# Mutating a nanobody against a bacterial DNA-binding domain

The target was a bacterial protein containing a methylated-DNA-[protein]-cysteine S-methyltransferase DNA-binding domain. All structures and outcomes here are computed predictions, untested by experiment.

Target sequence: MFNLSGQVFKVVRKIPRGGFLTYKEVARLANRPRAWRAVGNILNKNPDFKTIPCHRVIRSDGEIGGYRYGAKRKIALLKKEGIIINSNGKITFRPPK

Starting nanobody: QVQLVESGGGLVQAGGSLRLSCAASGFSVIHFNMAWYRQAPGKEREWVAAILAGGGETKYADSVKGRFTISRDNAKNTVYLQMNSLKPEDTAVYYCYVKRRRNYWGQGTQVTVSA

Structure prediction before any mutation:
Amino acid sequence: MFNLSGQVFKVVRKIPRGGFLTYKEVARLANRPRAWRAVGNILNKNPDFKTIPCHRVIRSDGEIGGYRYGAKRKIALLKKEGIIINSNGKITFRPPK
Amino acid sequence: QVQLVESGGGLVQAGGSLRLSCAASGFSVIHFNMAWYRQAPGKEREWVAAILAGGGETKYADSVKGRFTISRDNAKNTVYLQMNSLKPEDTAVYYCYVKRRRNYWGQGTQVTVSA
Repeated sequence: MFNLSGQVFKVVRKIPRGGFLTYKEVARLANRPRAWRAVGNILNKNPDFKTIPCHRVIRSDGEIGGYRYGAKRKIALLKKEGIIINSNGKITFRPPK
Repeated sequence: QVQLVESGGGLVQAGGSLRLSCAASGFSVIHFNMAWYRQAPGKEREWVAAILAGGGETKYADSVKGRFTISRDNAKNTVYLQMNSLKPEDTAVYYCYVKRRRNYWGQGTQVTVSA
């Protein structure tokens, strides 16, 4: 019998600094591939922001998504970790030279 | 310890195919953008292809579009470059790349395409 919240937090704990997953990827890795909306709700209720890095979960279209402490804070955390975010608030790819 | 180990290079005739592998350790490839670069003798290293974190979108340099395919196997922690319709101009050392806190490069694998 699976607890979806527990599985989601297990997946998210493993996301390293500078990495990210999408809500859909978190749902799939938690063995509930169609439950990505529930993942968002679960992460909004994160009991331990210091150890569960829910800011590292983003939308599949590159939009940052929600964060309990606001999108501006989420963007700041991601940028501090080396993730490139454009002026529209979307995660982007820039190949190094 | 982050390591990237390329394999699968070799000598092939023009029009042939090769599949390169990049075995990663010390991190999981699902979380990071991964890329292939190449460097021909006397030339600057150039980007070839990337596979993005966040769903696995792929990107290609114009010179290889339609001929090369980047992919990954998250269970094996390995990134691949399938190279088809090879040309002598594809001759180079091919490098696997990831940026984490800093840039990490593999040691490279030689691809030589003969006429």

Residues are numbered sequentially along each chain, not by an antibody scheme. The nanobody's first binding loop, CDR1, lay along the target's Ile15 to Leu21, while CDR2 reached the target's Phe20, Glu25 and Phe93. The framework and CDR3 met the target's tail, from Phe93 to Pro96. All mutations below were in the nanobody.

## Round 1: tyrosine in place of His31

His31, in CDR1, rested against the target's Ile15, Pro16 and Leu21, with a backbone-to-backbone hydrogen bond to Phe20. The predicted consequence of tyrosine was a gain in binding, and this design became the current lead.

Tyr31 kept the same partners, and its larger ring probably covered this nonpolar patch better. Elsewhere, the nanobody's Gly54 backbone gained a hydrogen bond to the target's Thr22 and its Trp105 reached Pro96, while its Arg72 lost a salt bridge to Glu25.

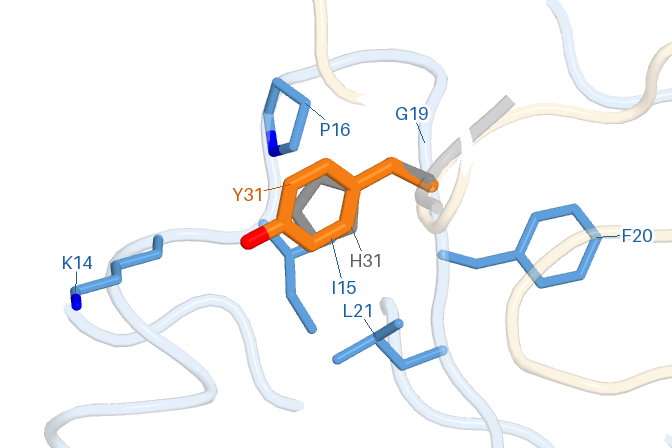
Tyrosine (orange) in place of His31 (gray), with target residues in blue, including Ile15, Pro16 and Leu21. Only one of the repeated predictions is pictured each time, with dashes for its possible hydrogen bonds; the text goes by what most predictions agree on, which may be fewer bonds.

## Round 2: phenylalanine in place of Tyr31 and Ala35

Tyr31 covered the Ile15, Pro16 and Leu21 patch, and Ala35, also in CDR1, touched the target's Phe93. Predicted binding was impaired, so the lead stood.

Phe31 kept the patch and added the target's Lys14, and Phe35 still met Phe93, but the new Gly54 and Trp105 contacts disappeared. Either the missing hydroxyl or crowding at 35 could have been responsible.

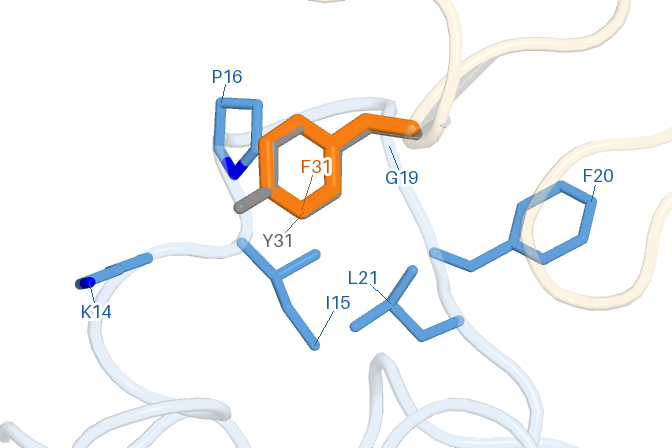
Phenylalanine in place of Tyr31, beside the target's Lys14, Pro16 and Leu21.

## Round 3: glutamate in place of Tyr31, leucine in place of Ala35, asparagine in place of Tyr97

Besides Tyr31 on its patch, this round involved Ala35 against the target's Phe93 and CDR3's Tyr97 against Phe93 and Pro96. Placed in the current lead, the mutations shifted predicted binding sharply for the worse and were discarded.

No reliable pose emerged. Trading rings for polar groups beside nonpolar surfaces was a plausible cause, though no mutation could be singled out.

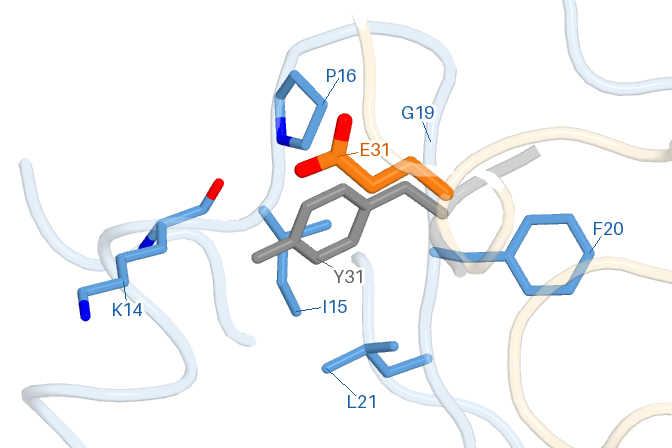
Glutamate in place of Tyr31, overlaid on the earlier pose near the target's Ile15, Pro16 and Leu21.

## Round 4: leucine in place of Ser28, isoleucine in place of Gly56

Ser28, in CDR1, had no lasting target contact, and Gly56, in CDR2, only grazed the target's Ser60. The pair brought a predicted gain and was carried forward.

Leu28 remained uninvolved, whereas Ile56 settled against the target's Phe20, Thr22 and Gly62. The nanobody's Leu52 also reached Ile91 and Thr92, although a few other contacts lapsed. Filling the space that glycine left empty was the likeliest benefit, but Ile56 was not tested alone.

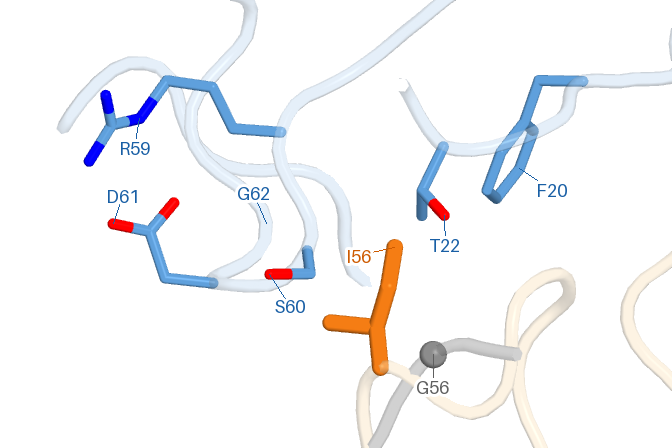
Isoleucine in place of Gly56, near the target's Phe20, Thr22, Ser60 and Gly62.

## Round 5: isoleucine in place of Val29 and Leu52, glutamate in place of Gly55

Leu52, in CDR2, lay against the target's Ile91, Thr92 and Phe93, while Val29 and Gly55 made no steady contact. Modelled binding improved, and all three mutations entered the current lead.

Ile52 retained only Phe93, and Ile29 and Glu55 found no stable partner. The contacts did not explain the gain.

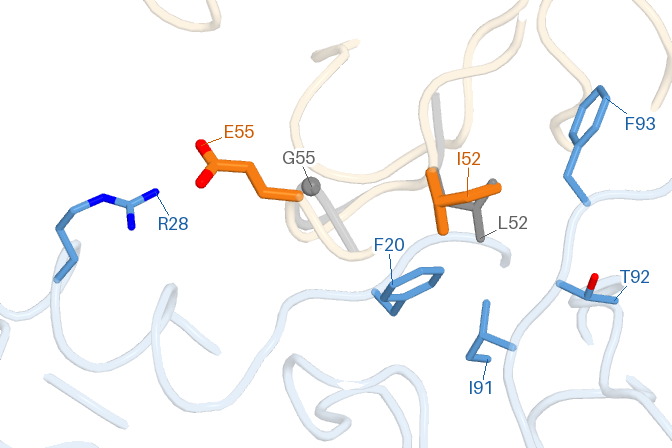
Isoleucine in place of Leu52 and glutamate in place of Gly55, with the target's Phe20, Arg28 and Phe93.

## Round 6: isoleucine in place of Tyr31

Tyr31 still lay across the target's Ile15, Pro16 and Leu21. Isoleucine, placed in the current lead, moved predicted binding far in the unfavorable direction and was not kept.

The complex could no longer be modelled with confidence. Hydrophobicity alone was apparently insufficient, perhaps because a short, branched side chain cannot supply a ring's flat face.

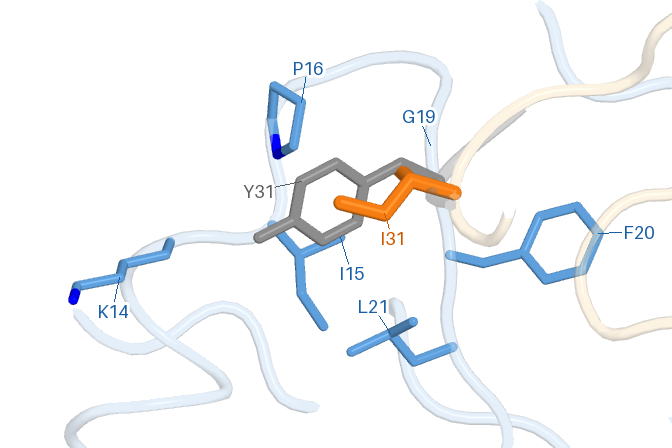
Isoleucine in place of Tyr31, beside the target's Ile15, Pro16 and Leu21.

## Round 7: leucine in place of Ile30, glutamate in place of Asn33

In CDR1, Ile30 leaned on the target's Leu21, and Asn33 brushed Phe20, Thr92 and Phe93. The computed consequence was a large loss of binding, leaving the lead unchanged.

Leu30 still touched Leu21, and Glu33 pressed against Phe93. A carboxylate beside an aromatic ring may have been costly to bury, though the altered shape at 30 could also have mattered.

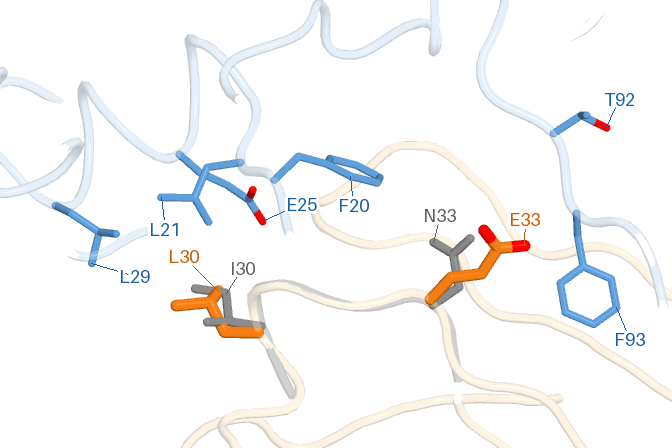
Leucine in place of Ile30 and glutamate in place of Asn33, near the target's Leu21 and Phe93.

## Round 8: arginine in place of Ile52, glycine in place of Ile56

Ile52 touched the target's Phe93, and Ile56 nestled among Phe20, Thr22, Ser60 and Gly62. Predicted binding was severely impaired, and both isoleucines stayed.

Arg52 reached Phe20 and Phe93, but Gly56 held nothing. The pose shifted, and the nanobody's Ala35 and Trp47 left Phe93. Adding charge between aromatic rings while emptying the neighboring site probably unsettled the fit.

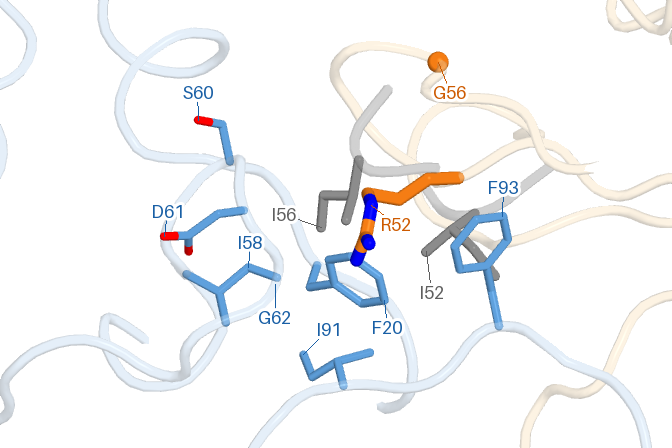
Arginine in place of Ile52 and glycine in place of Ile56, with the target's Phe20, Gly62 and Phe93.

## Round 9: phenylalanine in place of Tyr31, leucine in place of Ile52, glycine in place of Ile56

The outgoing residues touched, respectively, the target's Pro16 patch, its Phe93, and the site around Phe20 and Gly62. In the current lead, their replacements shifted predicted binding strongly downward and were dropped.

Phe31 preserved tyrosine's contacts, but Leu52 only skimmed Phe93 and Gly56 lost its partners. Thinner CDR2 packing was a plausible cause.

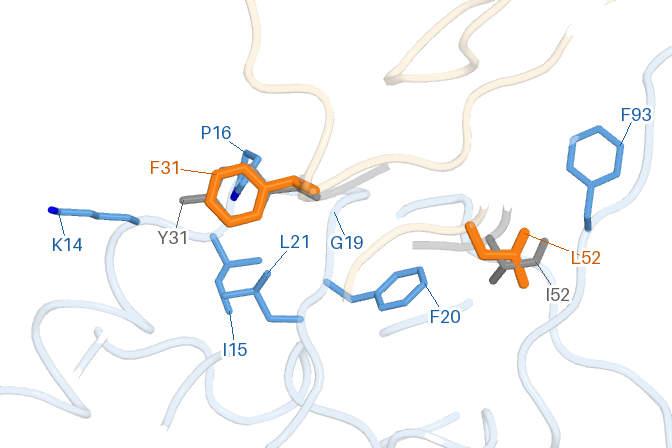
Phenylalanine in place of Tyr31 and leucine in place of Ile52, near the target's Pro16, Leu21 and Phe93.

## Round 10: arginine in place of Tyr31

Tyr31 combined nonpolar packing with its backbone bond to the target's Phe20. Arginine's predicted consequence was a large loss, and tyrosine remained.

No dependable pose was found. A flexible, charged side chain presumably substituted poorly for a ring over Pro16 and Leu21.

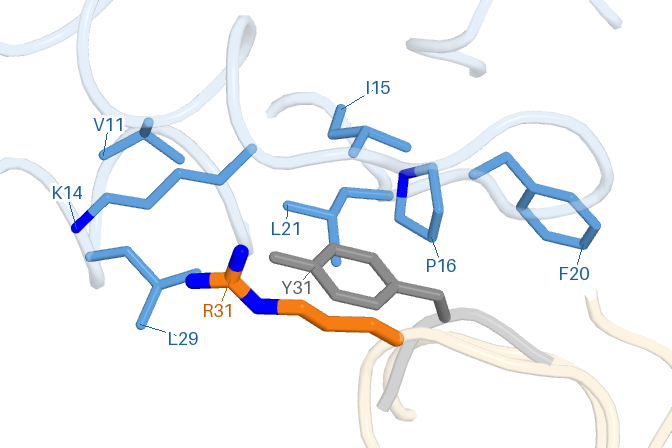
Arginine in place of Tyr31, near the target's Lys14, Pro16 and Leu21.

## Round 11: leucine in place of Tyr31, aspartate in place of Asn33, glycine in place of Ile56

Tyr31 and Ile56 were in close contact on either side of the target's Phe20, while Asn33 lightly touched Phe20, Thr92 and Phe93. Binding was predicted to be greatly impaired, so the lead stood.

The pose was too uncertain to interpret. Losing the ring at 31 may have sufficed, as in round 6, but the other mutations could have contributed.

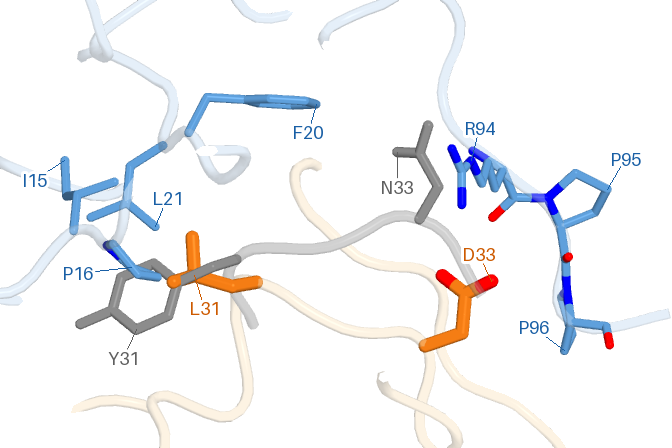
Leucine in place of Tyr31 and aspartate in place of Asn33, with the target's Pro16, Phe20 and Pro95.

## Round 12: phenylalanine in place of Tyr31, glycine in place of Ile56

Tyr31 covered its usual patch, and Ile56 met the target's Phe20, Thr22, Ser60 and Gly62. Placed in the current lead, the pair pushed predicted binding far down and was set aside.

Phe31 held the patch and reached the target's Lys14, while Gly56 was again out of contact. Since Ile52 was intact, round 9's leucine was not needed for a large loss. The vacancy at 56 looked the likelier cause, although the missing hydroxyl could not be excluded.

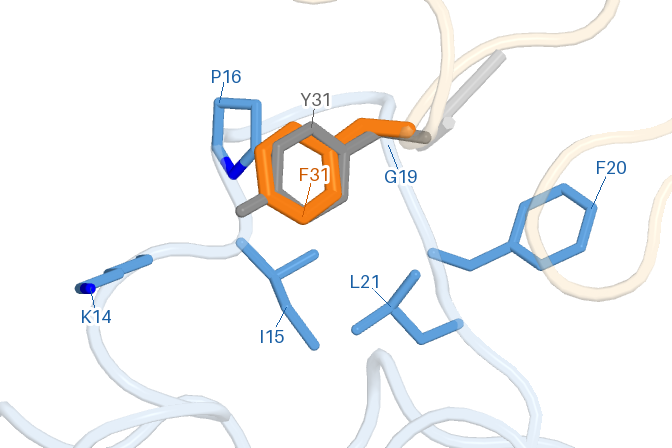
Phenylalanine in place of Tyr31, against the target's Lys14, Ile15, Pro16 and Leu21.

## Round 13: phenylalanine in place of Tyr97

Tyr97, in CDR3, rested on the target's Pro96. Phenylalanine made essentially no difference to predicted binding, and the lead kept tyrosine.

Phe97 touched both Pro96 and Phe93, suggesting that the hydroxyl contributed little here.

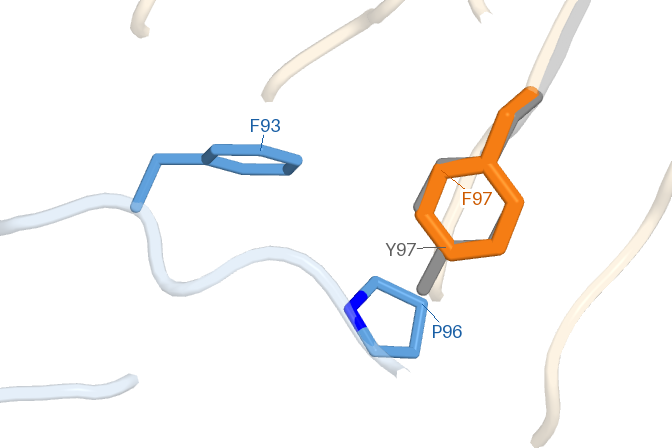
Phenylalanine in place of Tyr97, beside the target's Phe93 and Pro96.

## Round 14: glycine in place of Ile30, glutamate in place of Tyr31, tyrosine in place of Gly54

Ile30 and Tyr31 shared the target's Leu21, and Gly54, in CDR2, grazed Phe20, Thr22 and Glu25. Computed binding was heavily impaired, and none of the mutations was retained.

No trustworthy pose remained. Stripping nonpolar surface from CDR1 could explain this, as could crowding at 54.

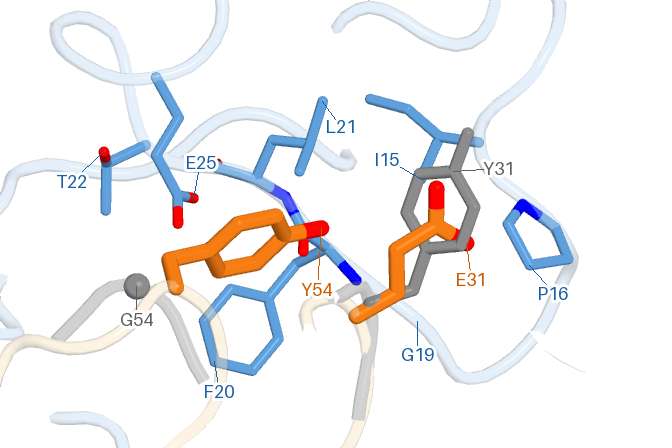
Glutamate in place of Tyr31 and tyrosine in place of Gly54, overlaid on the earlier pose near the target's Pro16, Phe20 and Glu25.

## Round 15: lysine in place of Ile30

Ile30 sat against the target's Leu21. Lysine, placed in the current lead, shifted predicted binding unfavorably and was not adopted.

Lys30 only brushed the target's Phe20, Leu21 and Leu29, and formed no salt bridge with nearby Glu25. A compact nonpolar side chain seemed to fit better.

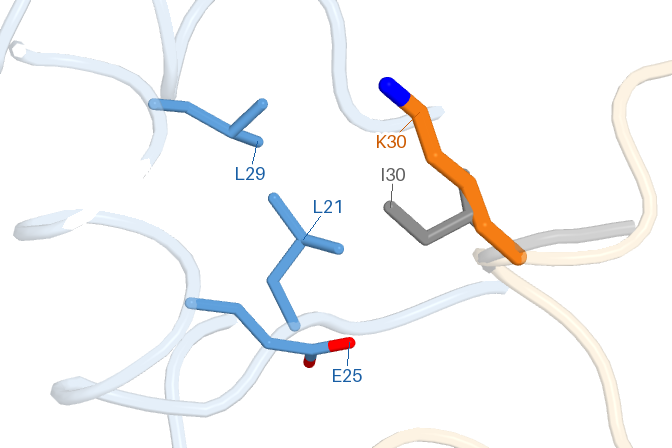
Lysine in place of Ile30, near the target's Leu21, Glu25 and Leu29.

## Round 16: proline in place of Ile30, aspartate in place of Glu55

Ile30 contacted the target's Leu21, whereas Glu55 had no steady partner. The predicted consequence was a large loss, and the lead was unchanged.

Pro30 made only glancing contact with the target's Phe20 and Leu21, and Asp55 stayed free. Proline may have loosened the packing or strained CDR1, though its effect was not isolated.

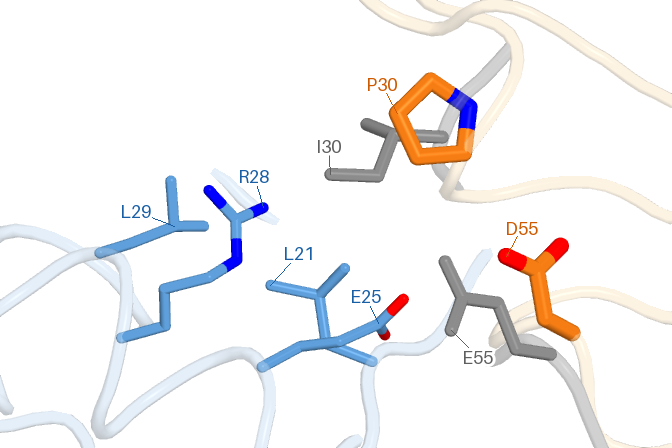
Proline in place of Ile30 and aspartate in place of Glu55, with the target's Leu21, Glu25 and Arg28.

## The resulting design

The best design came from round 5 and carried Leu28, Ile29, Tyr31, Ile52, Glu55 and Ile56. It was predicted to bind far better than the start, with a confidently modelled interface.

Final nanobody: QVQLVESGGGLVQAGGSLRLSCAASGFLIIYFNMAWYRQAPGKEREWVAAIIAGEIETKYADSVKGRFTISRDNAKNTVYLQMNSLKPEDTAVYYCYVKRRRNYWGQGTQVTVSA

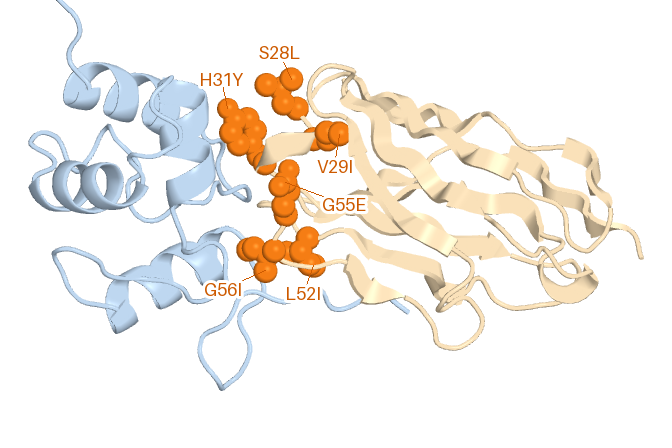
The final complex, with the target pale blue, the nanobody pale orange and side chains differing from the start as orange spheres.

## What this target wants from a binder

The predictions favored a largely nonpolar interface. In the nanobody's CDR1, they favored tyrosine at 31 over the target's Ile15, Pro16 and Leu21, with isoleucine at 30 against Leu21. Only variants with a ring at 31 kept a credible pose. In CDR2, the preferred designs had isoleucine at 56 by the target's Phe20, Thr22, Ser60 and Gly62, and isoleucine at 52 against Phe93, though neither was tested alone. At 97, either tyrosine or phenylalanine served against the target's Pro96.

The nanobody's Phe32, Trp47 and Tyr37 supplied further aromatic packing, and its Arg72 again paired with the target's Glu25 in the final model, but these positions were never varied.

The predictions argued against aliphatic or charged residues at 31 and lysine at 30. On evidence from combined mutations only, they also discouraged glycine at 56, acids at 33, larger residues at 35, arginine at 52, and proline or glycine at 30.